Nanobody mutations at an interface with RsfS

The target was the ribosomal silencing factor RsfS: MRDLAVAALEDAKGQDIQVIDLADRSSFADYMIIVSGTSTRQVKAMSDRLIDNVRAHGIRPLGVEGAREAEWILVDLADVVVHLMLPQTRAFYNLEKLWAAPPASRSLRA

The starting binder was a nanobody (VHH): QVQLVESGGGLVQVGGSLRLSCVVSGSDFENEIVGWYRQAPGKRREMVADIPNEGKPKYAGSVKGRFTISRDNAKKTSYLQMNNVKPEDTGVYYCRLLGVGRYWGQGTQVTVSS

Backbone model:
Amino acid sequence: MRDLAVAALEDAKGQDIQVIDLADRSSFADYMIIVSGTSTRQVKAMSDRLIDNVRAHGIRPLGVEGAREAEWILVDLADVVVHLMLPQTRAFYNLEKLWAAPPASRSLRA
Amino acid sequence: QVQLVESGGGLVQVGGSLRLSCVVSGSDFENEIVGWYRQAPGKRREMVADIPNEGKPKYAGSVKGRFTISRDNAKKTSYLQMNNVKPEDTGVYYCRLLGVGRYWGQGTQVTVSS
Repeated sequence: MRDLAVAALEDAKGQDIQVIDLADRSSFADYMIIVSGTSTRQVKAMSDRLIDNVRAHGIRPLGVEGAREAEWILVDLADVVVHLMLPQTRAFYNLEKLWAAPPASRSLRA
Repeated sequence: QVQLVESGGGLVQVGGSLRLSCVVSGSDFENEIVGWYRQAPGKRREMVADIPNEGKPKYAGSVKGRFTISRDNAKKTSYLQMNNVKPEDTGVYYCRLLGVGRYWGQGTQVTVSS
């Protein structure tokens, strides 16, 4: 699922695709993917492309939120949650900082 | 097994105040962005306010200056202080975690009467 979602977002010209491994930090998903679109139109188009692609592979999204305004769209693919955002919205909420656990708060490990 | 429980709703007179609470369990609350949404009869859910762990809260234009969102990480709770309420504030109020797509609470009803 993760690789399928990334490929779809790359094909839709998504910018700054970041994949965060949620490992032990979350029970809601295994991965969070964050991607930027240059406009609300591109954010919506990327979301539609992603949904069409996963459906073509027999996968149904559990939910889609925010598609109307398209400043921030969440696509719930169960083991993967995808956030499609305008750059300013992405910078304001900074999900990457919240979910990419800093090493200082955990046991350091090679 | 994230759970969100909204409370504090009820009947409030126009111009009055009400404080809503959202208790979150089953998550690492300090990593969460909490949002409050509302749904009036016959309308879609709309954003009211959200509060990141760091940074400033964000408000919908219709509630700016009247509502205040806050959080207490020790209690894993977010609050929505509603002041100077108007009839258009009537609806079911929901909290949610903005990084988590599938969890909604049952909501708390707010009814503004004249």

The site on RsfS combined hydrophobic helix residues (F92, Y93, L95, L98, W99), strand residues (M32, E65, W72, L74, D76, V81, H83) and loop residues including F28 and A78. It was thus largely nonpolar, with two acidic groups at E65 and D76. The nanobody's CDR1 and CDR2 loops met the helical part, while CDR3 lay against the strands and F28. Numbering runs sequentially along each chain and follows no antibody scheme.

All structures and binding outcomes here were predicted by a model, and none was measured. Each candidate was made from, and compared with, the best design up to that point, called the reference.

1. The first candidate carried K56R in CDR2, where the lysine only grazed target F92. Predicted binding was about the same, and the starting design remained the reference. The arginine found no lasting partner, which suggested that the choice between two positive side chains mattered little at this edge of the interface.

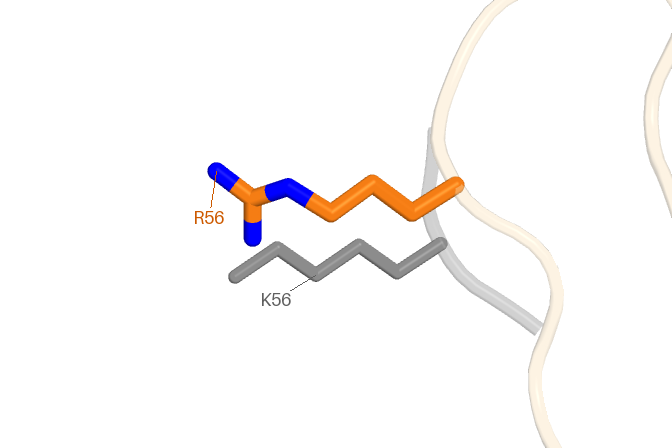
Close-up of K56R, with the old side chain gray and the new one orange; target residues, blue in these views, are too distant to be drawn here. In every panel, a dashed line is a polar contact in that particular model; the text goes by what most predictions agree on, which may be fewer bonds.

2. In CDR3, L98F replaced a leucine that rested against target W72. The mutation was predicted to impair binding and was dropped. The model could not place this nanobody with confidence, so its contacts were unknown. A rigid aromatic ring may have fitted beside the tryptophan less well than leucine did.

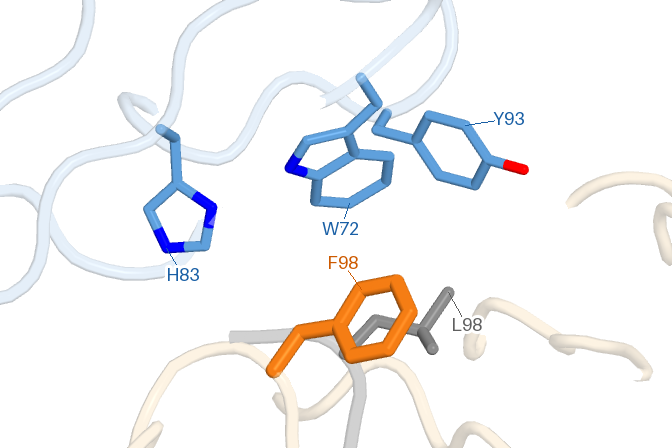
Binder mutation L98F with target W72, H83 and Y93.

3. G101M added a long side chain to a CDR3 glycine that lightly brushed target E65, L74 and D76. By the model, this candidate was less likely to bind, and the reference stood. No reliable pose emerged. One possible reason was that methionine brought bulk near two carboxylates while offering neither a charge nor a hydrogen bond donor.

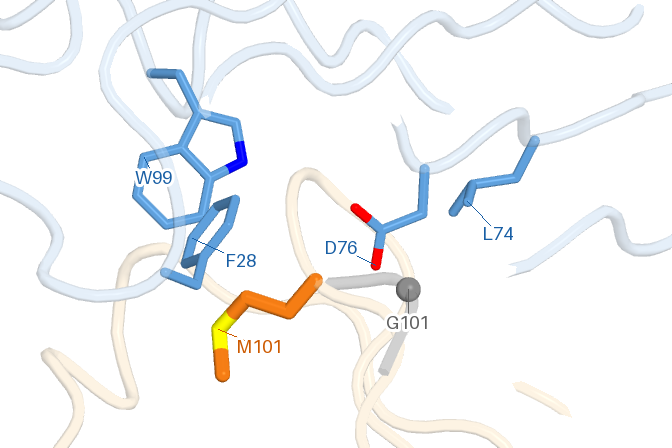
G101M laid onto the reference pose, with target F28, L74, D76 and W99.

4. E54L removed a CDR2 glutamate that formed a salt bridge with target K97. The modelled interaction hardly changed, so the mutation was not kept. The leucine lay against target L98 instead. A nonpolar contact may have made up for the lost ion pair, or neither contributed much.

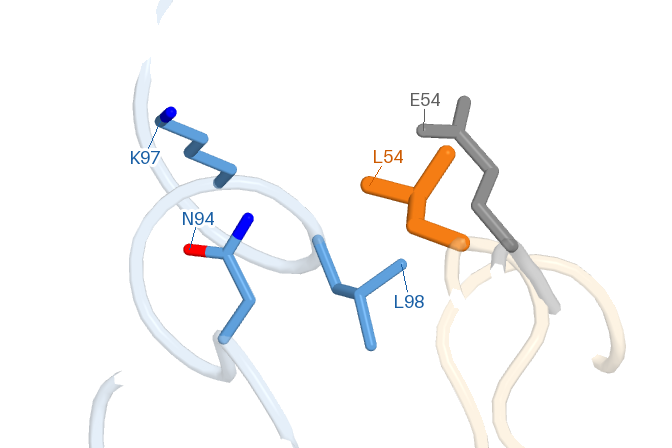
E54L with target N94, K97 and L98.

5. This candidate combined D50N in CDR2 with G101A in CDR3. The aspartate had pressed against target Y93 and hydrogen-bonded to it, while the glycine had skimmed target E65, L74 and D76. Together the mutations were predicted to diminish binding, and both were discarded. The pose was uncertain. The amide could have altered the bond to Y93, or the added methyl could have disturbed CDR3, but the two effects were not separable.

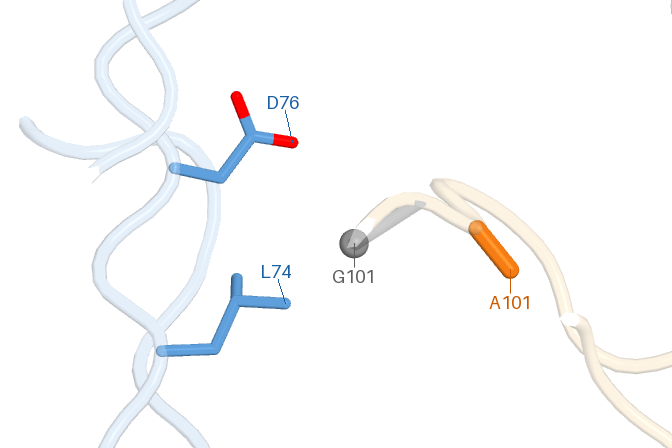
G101A laid onto the reference pose, with target L74 and D76.

6. D50S changed the same partner of target Y93, and G99A changed a CDR3 glycine in faint contact with target F28, M32, V81 and H83. Predicted binding stayed level, leaving the reference in place. Serine preserved the hydrogen bond to Y93. The alanine touched target W99 and made a backbone hydrogen bond to H83, and binder R96 settled against target E65. A small hydroxyl seemed an acceptable partner for Y93, although a gain at one position could have hidden a loss at the other.

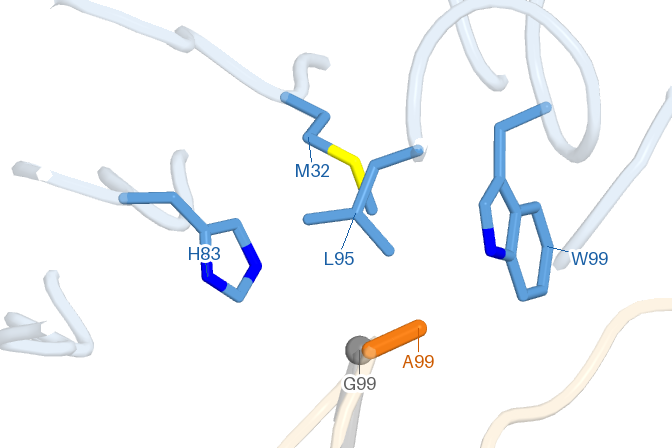
G99A with target M32, H83, L95 and W99.

7. N53A shortened a CDR2 asparagine that scarcely reached target L98. The model found the candidate about as likely to bind as the reference, which was retained. Alanine made the same marginal contact, so the amide had probably added little in this pose.

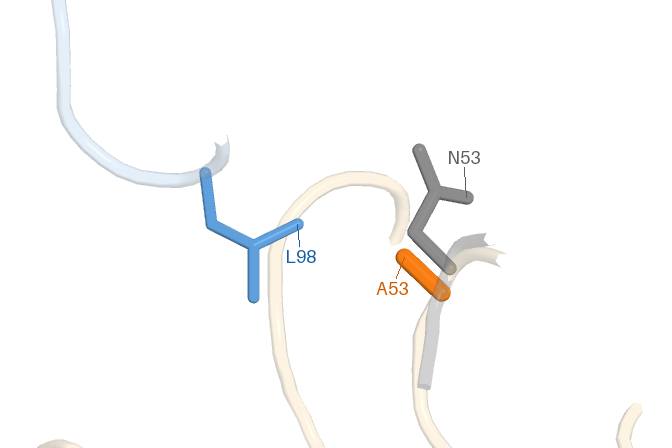
N53A beside target L98.

8. R102I replaced a CDR3 arginine that lay against target D76, formed a salt bridge with it, and hydrogen-bonded to the backbone of target F28 and A78. The modelled interaction got weaker, and the arginine was kept. The variant had no dependable pose. Isoleucine could supply neither the charge nor the side-chain hydrogen bonds, which was the likely cost at this polar spot.

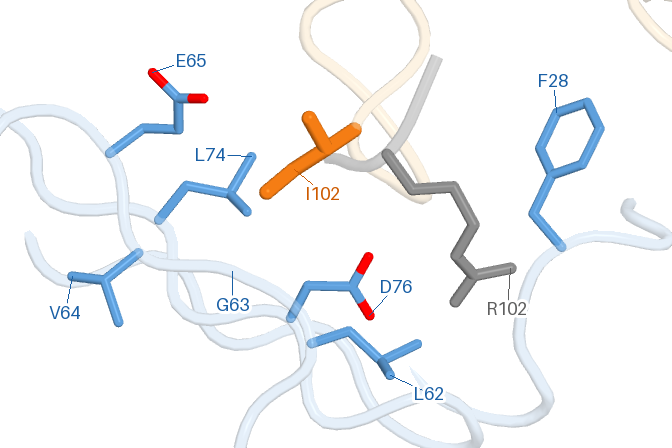
R102I with target residues including F28, E65, L74 and D76.

9. At the end of CDR3, Y103W enlarged an aromatic residue that leaned on target F28. It was predicted to improve binding, and this candidate became the reference. Tryptophan kept the F28 contact, the pose shifted, and binder framework residue V2 also came against F28. The broader ring, together with V2, probably buried the phenylalanine more fully.

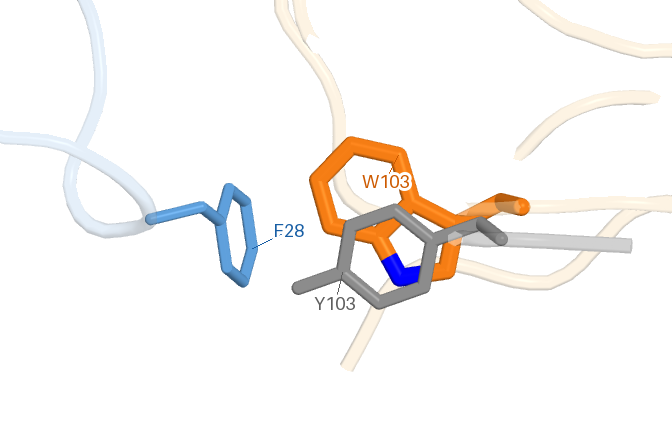
Y103W beside target F28.

10. V100L lengthened a CDR3 valine that, in the shifted pose, made only glancing contact with target S26, M32, V81 and W99. The modelled interaction got stronger, so V100L joined Y103W in the reference. Leucine nestled against target F28, V81 and W99, while binder R96 lost its salt bridge to target E65. The extra reach apparently filled a hydrophobic space well enough to outweigh that loss.

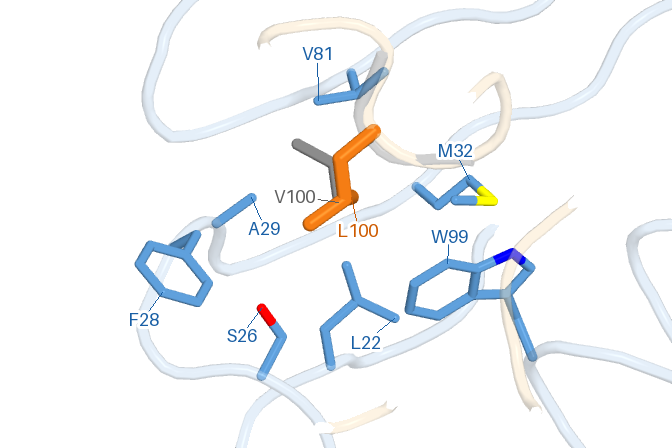
V100L with target residues including F28, M32, V81 and W99.

11. L98V shortened the CDR3 leucine that sat against target W72. This candidate was far less likely to bind, by the model, and was set aside. Valine still touched W72, so the contacts did not explain the size of the drop. Taken with L98F, the result suggested a preference for leucine's particular shape, since both a larger and a smaller nonpolar residue fared worse.

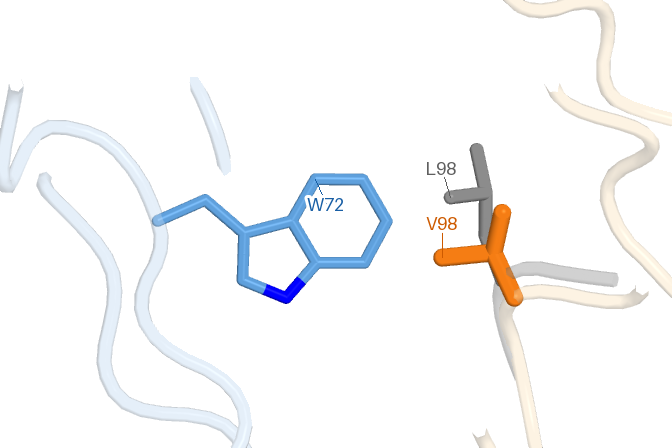
Binder mutation L98V beside target W72.

12. L100F and R102I were made together in CDR3. The leucine had contacted target F28, V81 and W99, and the arginine had held target D76 and the backbone of F28 and A78. The pair was predicted to impair binding severely, and neither was adopted. The model settled on no trustworthy pose. R102I had already been unfavorable alone in the starting design; phenylalanine may have added crowding, but its share was not isolated.

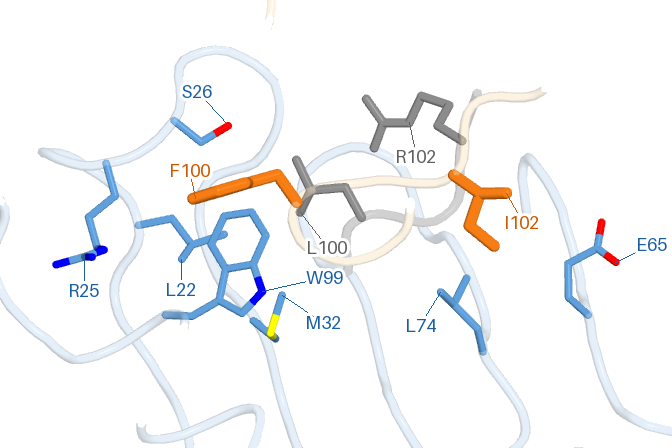
L100F and R102I laid onto the reference pose, with target residues including M32, E65, L74 and W99.

13. L98R put a charge on the binder position next to target W72, while W103Y restored tyrosine where the tryptophan had covered target F28. Predicted binding diminished, and the reference was unchanged. Both new residues kept those partners. Binder L100 gained contact with target S26, and binder R102 touched F28 but lost its hydrogen bond to that residue's backbone. Binder V2 also left F28. Undoing Y103W plausibly explained some of the decline, leaving the effect of L98R uncertain.

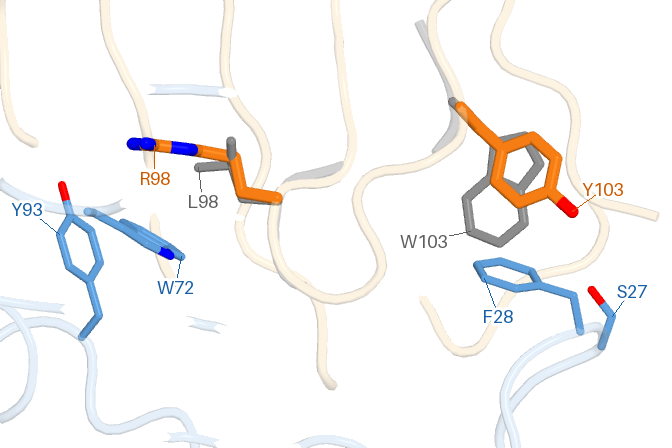
L98R and W103Y with target S27, F28, W72 and Y93.

14. P52L in CDR2 was paired with G101R in CDR3. The proline had only brushed target L98, and the glycine target L74. The combination was predicted to boost binding, and both mutations entered the reference. Binder L52 lay against target F92 and Y93. Binder R101 contacted target V81 and took up the role R102 had played, forming a salt bridge with D76 and hydrogen bonds to the backbone of F28 and A78. Elsewhere, binder N53 met target L98, binder L100 met target M32, and a backbone hydrogen bond to target W99 passed from binder N31 to G99. Binder E32 and R96 lost their packing against target W99 and E65, respectively. Arginine's charge probably suited this acidic spot as methionine had not, but the new leucine contacts could also have helped, so neither mutation earned sole credit.

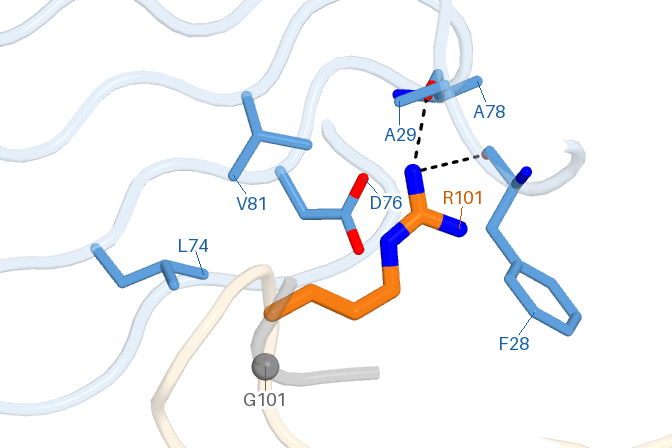
G101R with target F28, A29, L74, D76, A78 and V81.

15. This candidate carried L98V and R102S. In the new reference, binder L98 only skirted target W72, H83 and L95, whereas binder R102 now stretched along target E65, W72 and L74 and formed a salt bridge with E65. The modelled interaction weakened, and both mutations were dropped. Valine touched W72, and serine made just a hydrogen bond to E65. Losing arginine's charge and long chain was a plausible cause, though L98V had been unfavorable by itself earlier.

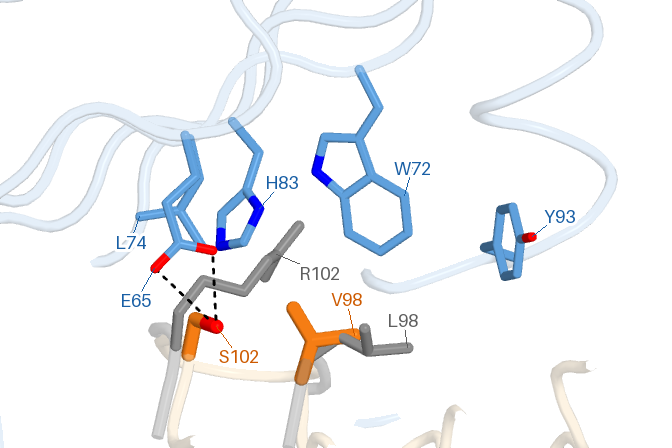
R102S and L98V with target E65, W72, L74, H83 and Y93.

16. In CDR1, I33V trimmed one carbon from an isoleucine that spanned target Y93 and L98. The model rated the candidate less likely to bind, so isoleucine stayed. Valine held on to Y93 but no longer packed against target L98, suggesting that the full length was needed to bridge the two helix residues.

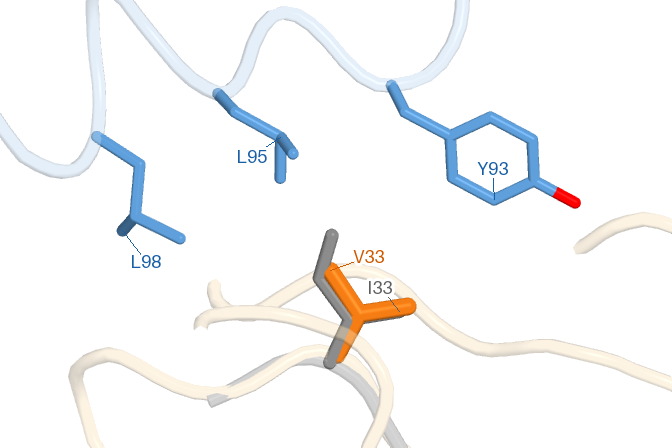
I33V with target Y93, L95 and L98.

17. D50V replaced the CDR2 aspartate that touched and hydrogen-bonded to target Y93. It was predicted to diminish binding sharply and was rejected. No pose could be assigned with confidence. Valine's side chain cannot form hydrogen bonds, whereas serine had kept this one in a candidate with unchanged predicted binding. The tyrosine therefore seemed to need a suitable polar partner.

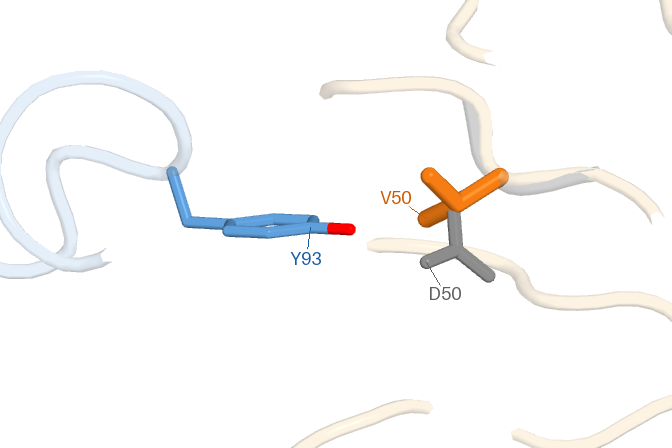
D50V laid onto the reference pose, beside target Y93.

The best design overall was candidate 14, which carried P52L, V100L, G101R and Y103W. By the model it was far more likely to bind than the starting nanobody, and its interface was predicted with confidence.

Its sequence was: QVQLVESGGGLVQVGGSLRLSCVVSGSDFENEIVGWYRQAPGKRREMVADILNEGKPKYAGSVKGRFTISRDNAKKTSYLQMNNVKPEDTGVYYCRLLGLRRWWGQGTQVTVSS

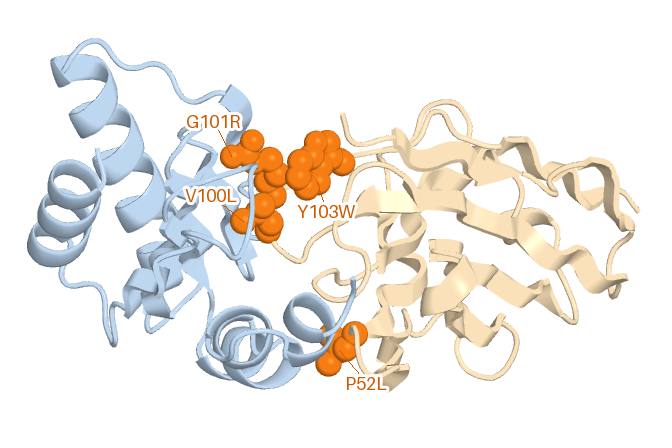
The whole final complex, with the target pale blue, the binder pale orange and the side chains that differ from the start as orange spheres.

For this target, the predictions favored a CDR3 that matched both the nonpolar surface and its acidic groups. Leucine at binder position 100 reached target M32 and W99, and tryptophan at 103 covered target F28 together with binder V2. Arginines at 101 and 102 paired with target D76 and E65, respectively, while laying their long chains against hydrophobic neighbors. On the helical side, the favored design had isoleucine at 33 bridging target Y93 and L98, a small hydrogen-bonding residue at 50 for Y93, and leucine at 52 against F92 and Y93, although that leucine was tested only alongside G101R.

The predictions argued against nonpolar replacements at binder positions 50 and 102, methionine at 101, a shorter residue at 33, and exchanging leucine 98 for phenylalanine or valine. Binder positions 53, 54 and 56 tolerated the mutations tried, but showed no predicted gain from them.